The target is a bacterial DUF2200 domain-containing protein.

Target sequence: MAPHRIFGMTFASIYPHYVAKVERKGHTVEELHTVITWLTGYDEAGIAQTLADERTMEDFFAQAPAMNPHTGLITGVICGVRVEEIEDPLMQQIRWMDKLVDEVARGKKMTSILRAPAA

Starting nanobody (VHH) binder, numbered sequentially along the chain: EVQLLESGGGEVQPGGSLRLSCAASGFSISIYGMSWYRQAPGKQREWVSTIAIDGVTDYAESVKGRFTISRDNAKNTLYLQMSSLRAEDTAVYYCAAADPFDTLYNPKYLGDPEYWGQGTLVTVKP

Modelled complex:
């Protein structure tokens, strides 16, 4: 598979687009960070570090403290692509984040966004 | 209120040039993949060109070398410079804003734009 150019873009260059997306729909950076933390295990200090050191998207996911074990429950369409059908592991991780951020922007309840196994 | 307002359309002779503008309000174009589409009478709307958030551009084969997409983030305006115009370029031209990652993930736009302009007519005389 050919690497996509987004793999080498910095998380710091992507993050303002996520902030703008959620805020324009009346949602908060706190909600944005909640889904990033759930997905990747980065806490607030960790997110701040990833912005300051300008790590790439590839390094952002490779160095994630703890990818959530329930990421397989993230399904559905984002930007015309079904996330569960993505074959490239790094592209899938990026699209998982895109999907969760989109759900924050759409006003989905946080308890629904943060996937948990059915009882 | 979100708007995309196209301008610069008009009537032109074959071989002529036009510059289309698309002024955005209510959002920053810098956070979207920005595109031009066109629709000729009796035809389906077709993709013309895209500029991604990182500035990388792409074009439909039918317009490569004749059209140039650009943007001015400070003026919040997208442009399409058209040259060597042909009768086949006659259409209503629309600007559109889509999720910034569609064009980065796939070289051509695959989803529905979030915002569309109203269109500006370009007529190239026979």
């Amino acid at each position: 598979m050919a690497p996509h150019r987004i793999f080498g873009m910095t998380f710091a260059s992507i993050y303002p687009h996520y902030v703008a997306k959620v805020e324009r729909k009346g949602h908060t950076v706190e909600e944005l960070h909640t889904v990033i933390t759930w997905l990747t295990g980065y806490d607030e200090a960790g997110i701040a570090q990833t912005l300051a050191d300008e790590r790439t998207m590839e390094d952002f996911f490779a160095q994630a403290p703890a990818m959530n074990p329930h990421t397989g429950l993230i399904t559905g369409v984002i930007c015309g692509v079904r996330v569960e059908e993505i074959e490239d592991p790094l592209m899938q991780q990026i699209r998982w984040m895109d999907k969760l951020v989109d759900e924050v922007a759409r006003g989905k309840k946080m308890t629904s966004i943060l996937r948990a196994p059915a009882a | 209120e979100v708007q995309l307002l196209e301008s610069g359309g008009g009537e032109v002779q074959p071989g002529g040039s036009l510059r289309l503008s698309c002024a955005a309000s209510g959002f920053s174009i810098s956070i979207y993949g920005m595109s031009w589409y066109r629709q000729a009478p009796g035809k389906q709307r077709e993709w013309v060109s895209t500029i991604a958030i990182d500035g990388v551009t792409d074009y439909a084969e039918s317009v490569k070398g004749r059209f140039t997409i650009s943007r001015d983030n400070a003026k919040n305006t997208l442009y399409l410079q058209m040259s060597s115009l042909r009768a086949e370029d006659t259409a209503v031209y629309y600007c559109a804003a889509a999720d910034p990652f569609d064009t980065l993930y796939n070289p051509k736009y695959l989803g529905d734009p979030e915002y569309w302009g109203q269109g500006t007519l370009v007529t190239v005389k026979p």

All structures and binding outcomes described here are computed predictions, and none has been tested by experiment.

The starting design is the first template, and a variant replaces the template only if it is predicted to bind more strongly. The first variant carries D102N in the binder's CDR3, where the aspartate rests against target C79. Predicted binding is essentially unchanged, and the change is not kept. The asparagine lies against C79 too, which suggests that this contact does not depend on a negative charge.

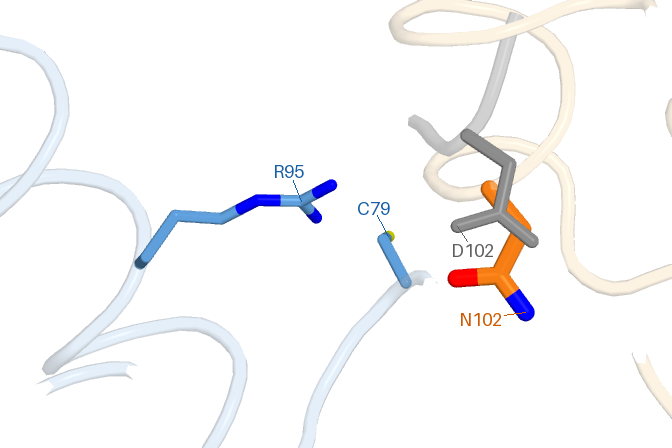
Binder change D102N with target C79 and R95, showing the old side chain in gray, the new one in orange and target residues in blue. The close-ups each come from a single predicted structure, whose polar contacts are dashed; the text counts only contacts that most of the models share.

F101L, also in CDR3, replaces a phenylalanine that contacts target I14 and Y18. Predicted binding stays about the same, so the template retains F101. Leucine reaches the same helical residues, and this patch appears to accept an aliphatic hydrophobic side chain about as readily as an aromatic ring.

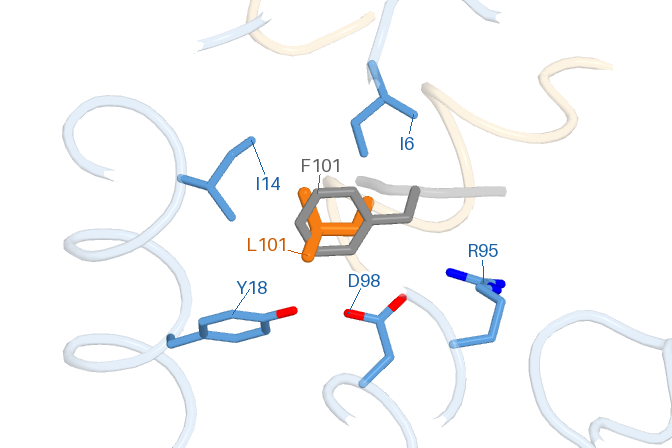
Binder change F101L with target I6, I14, Y18, R95 and D98.

In CDR2, D54E lengthens an acidic side chain that forms a salt bridge with target R5. Predicted binding is much weaker, and D54 stays. The variant has no reliable placement on the target, so its contacts cannot be read. Because the charge is preserved, the likely difficulty is the extra methylene group, which may put the carboxylate out of position.

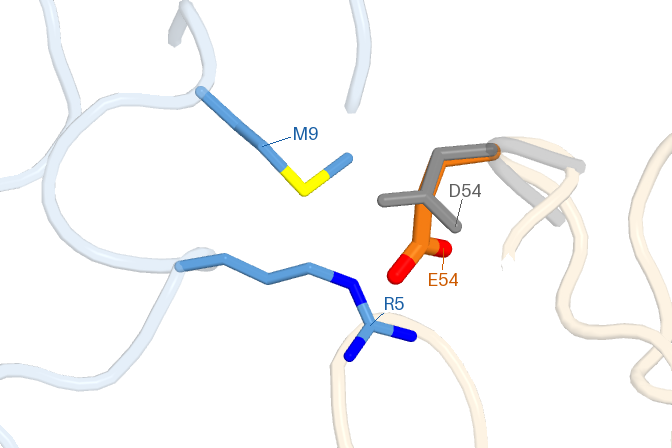
Binder change D54E, overlaid on the template's pose, with target R5 and M9.

The next variant combines Y32W in CDR1 with I53T in CDR2. In the template, Y32 lies against target R24 and hydrogen-bonds to it, while I53 contacts target H17. The pair makes predicted binding far weaker and is discarded. No dependable complex emerges. Tryptophan adds bulk and lacks the tyrosine hydroxyl, and threonine offers H17 less nonpolar surface, but either change or both could be responsible.

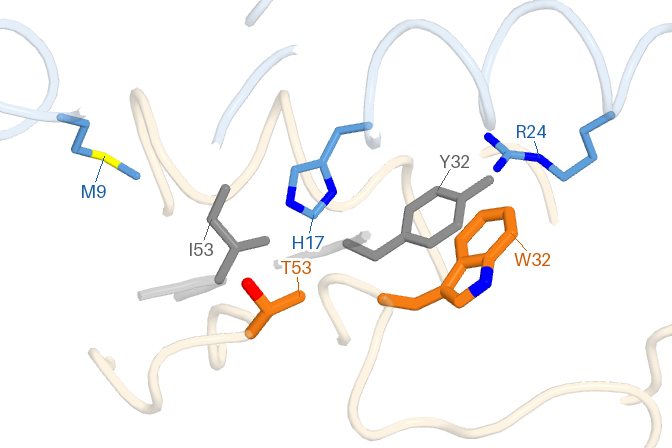
Binder changes Y32W and I53T with target M9, H17 and R24.

L104W enlarges a CDR3 residue that nestles against target I6 and M9. The result is much weaker predicted binding, and the template keeps its leucine. The variant's position on the target is uncertain. Both side chains are hydrophobic, so a plausible reading is that the space beside I6 and M9 fits leucine but cannot hold a broad, rigid indole.

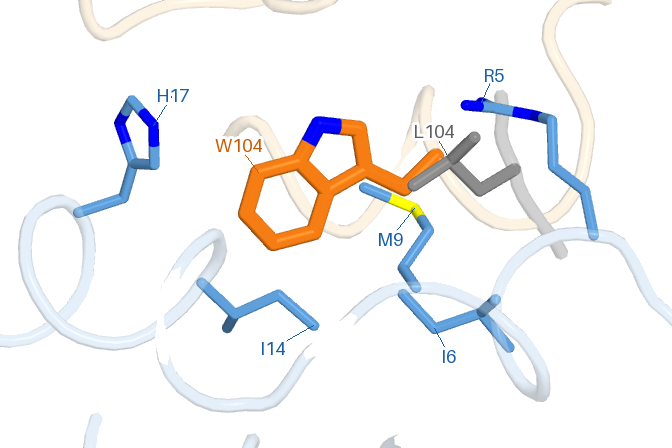
Binder change L104W with target R5, I6, M9, I14 and H17.

D54I puts a branched hydrocarbon in place of the CDR2 aspartate that pairs with target R5. Predicted binding is far weaker, and the change is dropped. No trustworthy contacts are available, but isoleucine cannot form a salt bridge. Taken with D54E, this suggests that the position needs both the negative charge and the short reach of aspartate.

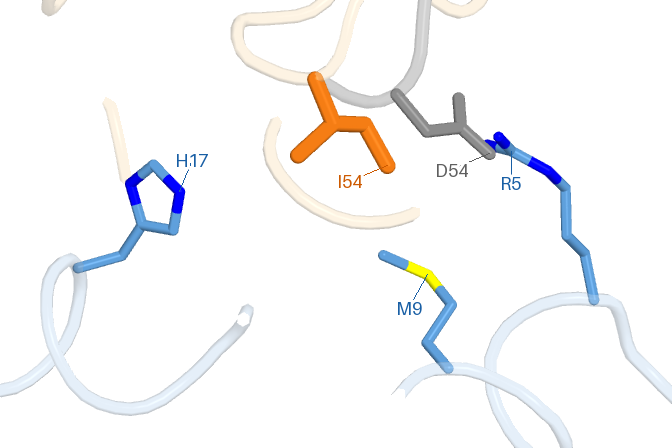
Binder change D54I with target R5, M9 and H17.

At the end of CDR3, Y115E replaces a tyrosine that only grazes target R24. There is no appreciable shift in predicted binding, and Y115 remains. The glutamate makes no lasting contact with the target, despite the nearby basic residues R24 and K25. Apparently little is lost with the ring in this template, and the added charge finds no steady partner.

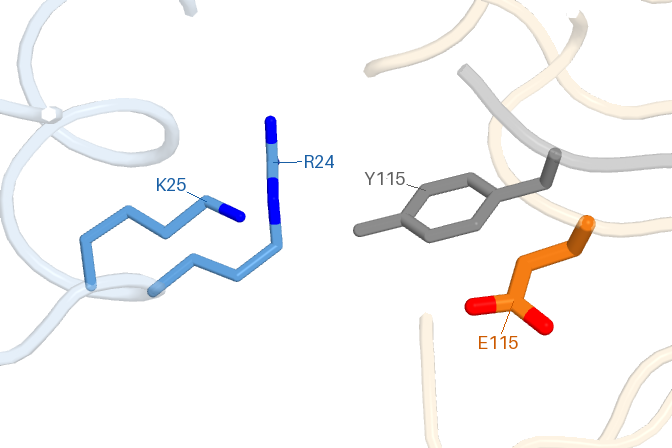
Binder change Y115E with target R24 and K25.

K108E and E114W are introduced together in CDR3. K108 has no persistent target contact, whereas E114 forms salt bridges with target R24 and K25. Predicted binding is stronger, and this variant becomes the template. E108 also stays clear of the target, while W114 lies against target K21 and R24. Elsewhere, binder I31 gains a backbone hydrogen bond to target H17, and binder Y32 loses its hydrogen bond to R24. An indole can cover the long side chains of lysine and arginine, which may compensate for losing the salt bridges. However, the charge reversal at 108 could contribute indirectly, and neither change is tested alone.

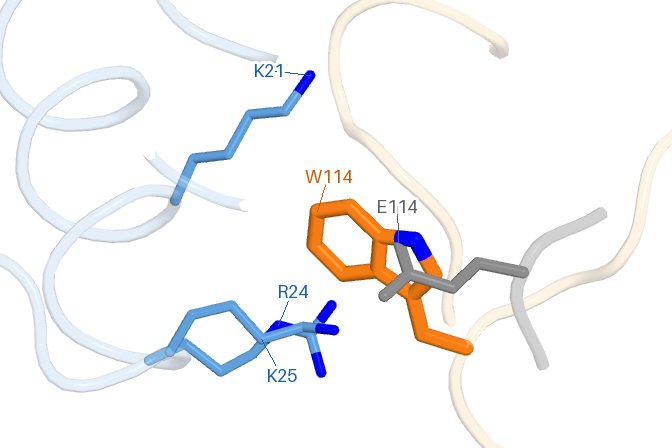
Binder change E114W with target K21, R24 and K25.

N106F replaces a CDR3 asparagine that has no consistent target contact in this template. Predicted binding becomes much weaker, so N106 is retained. The variant does not settle into a credible complex, and the contacts offer no direct explanation. A small polar residue may be needed to shape the loop, or the phenyl ring may crowd the nearby target surface.

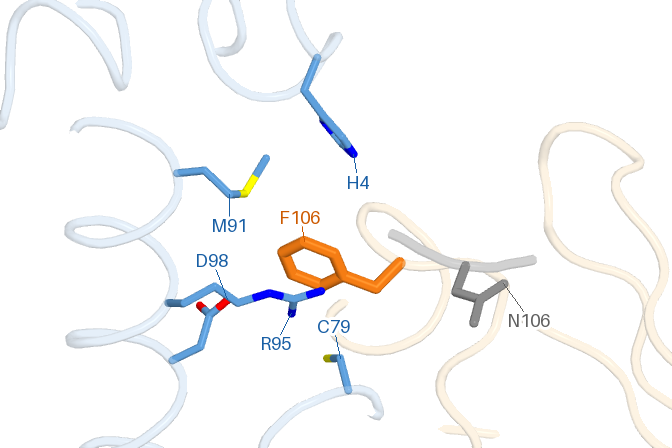
Binder change N106F with target H4, C79, M91, R95 and D98.

L110R places a positive charge at another CDR3 position with no steady partner on the target. This variant shows weaker predicted binding and is set aside. R110 does not engage the target either, but other contacts shift. Binder Y109 now meets target C79, binder Y105 loses its packing with target H4 and C79, and binder D99 is no longer close to the like-charged target D102. The leucine may therefore support a loop conformation that seats Y105 well.

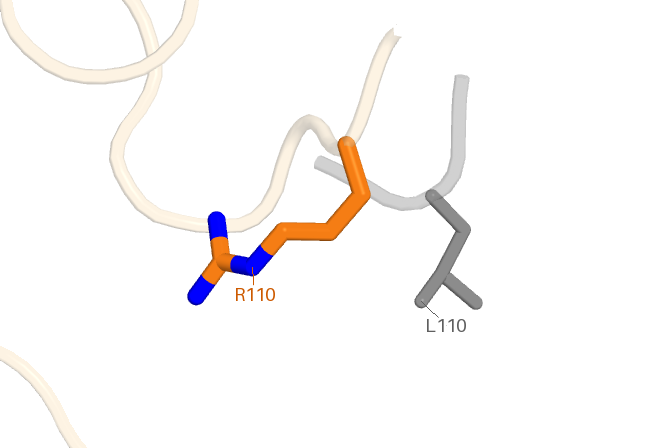
Binder change L110R, with no target residue near enough to be drawn.

In CDR2, V56D swaps a valine that leans on target R5 for an aspartate. Predicted binding is far weaker, and the valine stays. No well-defined bound arrangement is found. Although an acid beside an arginine looks complementary, the change removes a nonpolar contact and puts another negative charge near binder D54, which may disturb the existing pairing with R5.

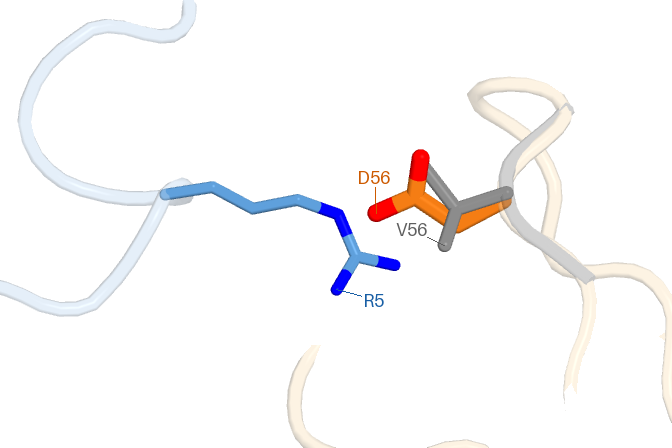
Binder change V56D, overlaid on the template's pose, with target R5.

F101L and N106F are next combined in CDR3. In the current template, F101 touches target I14, H17 and Y18, and N106 has no regular contact. Much weaker predicted binding follows, and neither change is carried forward. The binder cannot be placed with any certainty. N106F is the likelier cause, since it has a similar effect alone, whereas F101L is about neutral in the starting design.

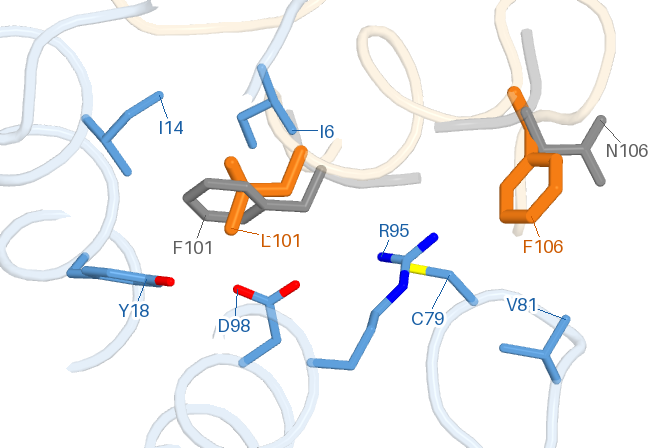
Binder changes F101L and N106F with target I6, I14, Y18, C79, V81, R95 and D98.

Y105W alters a CDR3 tyrosine that sits among target H4, I6, C79, R95 and D98 and hydrogen-bonds to D98. With tryptophan, predicted binding is much weaker, and the template keeps Y105. The modelled complex is too uncertain to assign new contacts. Tyrosine probably suits this enclosed site in both size and polarity, whereas the larger indole may be unable to fit while preserving the bond to D98.

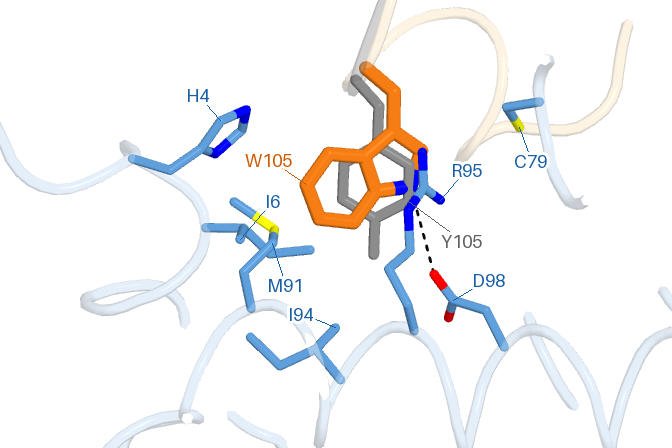
Binder change Y105W with target H4, I6, C79, M91, I94, R95 and D98.

I31V shortens a CDR1 residue that makes a backbone hydrogen bond to target H17. Predicted binding is weaker, so I31 is kept. Valine preserves the hydrogen bond and also rests against H17, so the contacts do not account for the loss. The additional carbon of isoleucine may simply fill the space along this target helix better.

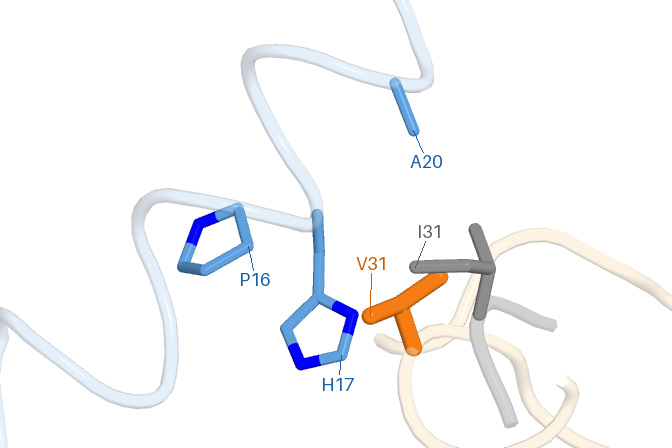
Binder change I31V with target P16, H17 and A20.

D58F exchanges a CDR2 aspartate with no sustained target contact for an aromatic residue. Predicted binding is much stronger, and the variant becomes the new template. F58 itself only brushes target R5. Meanwhile, binder I31 gains contact with target P16, and binder W114 loses contact with target K21. So light a touch hardly explains so large an effect. Removing a negative charge near binder D54 and V56, or adding nonpolar surface there, may help the binder seat around R5.

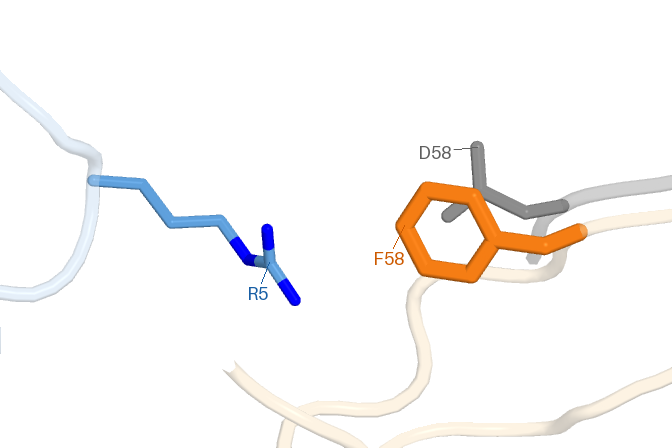
Binder change D58F with target R5.

In CDR1, I29V trims an isoleucine that makes no stable contact with the target. The variant has stronger predicted binding and is adopted as the template. V29 does not engage the target either, so any benefit is presumably indirect, perhaps through the internal packing that positions CDR1.

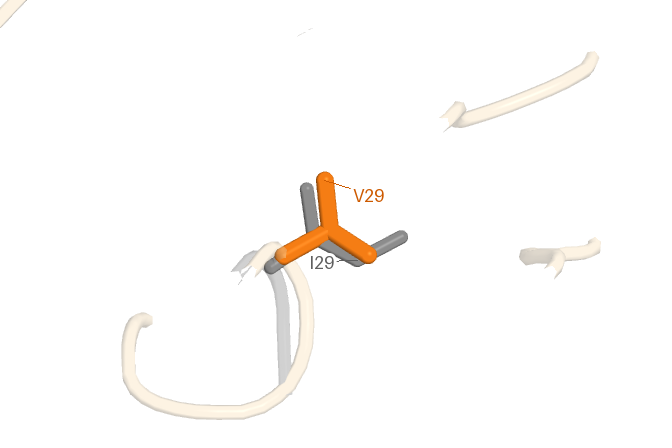
Binder change I29V, with no target residue near enough to be drawn.

The best design overall carries I29V, D58F, K108E and E114W. Its predicted binding is much stronger than that of the starting design, and its interface is modelled with confidence.

Final sequence: EVQLLESGGGEVQPGGSLRLSCAASGFSVSIYGMSWYRQAPGKQREWVSTIAIDGVTFYAESVKGRFTISRDNAKNTLYLQMSSLRAEDTAVYYCAAADPFDTLYNPEYLGDPWYWGQGTLVTVKP

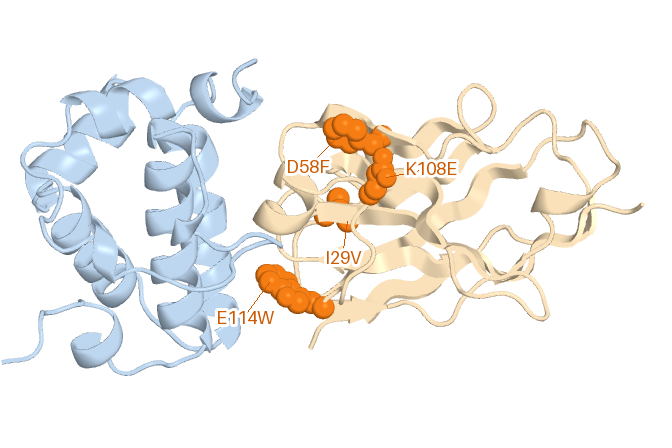
The whole final complex, with the target in pale blue, the binder in pale orange and side chains that differ from the start as orange spheres.

The predictions favor a binder whose CDR3 presents closely fitted hydrophobic side chains to this target. Tyrosine at 105 occupies the site formed by target H4, I6, C79, R95 and D98 and hydrogen-bonds to D98. Leucine at 104 covers target I6 and M9. Phenylalanine at 101 lies against target I14, H17, Y18 and K21, although leucine serves about as well in the starting design. Around this core, binder D99 forms a salt bridge with target K21, and binder position 102 meets target C79 as either aspartate or asparagine. Binder N106 hydrogen-bonds to the C79 backbone in the final complex, consistent with a preference for a small polar residue there.

Around target R5, the predictions favor aspartate at binder position 54, accompanied by nonpolar V56 and F58. Binder I31 and I53 contact target H17, with isoleucine preferred to valine at 31. Target R24 is met by binder W114 and Y115, the latter with a hydrogen bond in the final complex, though the support for W114 comes only in combination with E108.

The changes to avoid, by these predictions, are tryptophan at binder position 104 or 105, phenylalanine at 106, glutamate or isoleucine at 54, aspartate at 56, and Y32W together with I53T. Adding an acid near a basic target residue brings no predicted gain at either 56 or 115. Binder positions without direct target contact also matter, with valine favored over isoleucine at 29 and leucine over arginine at 110.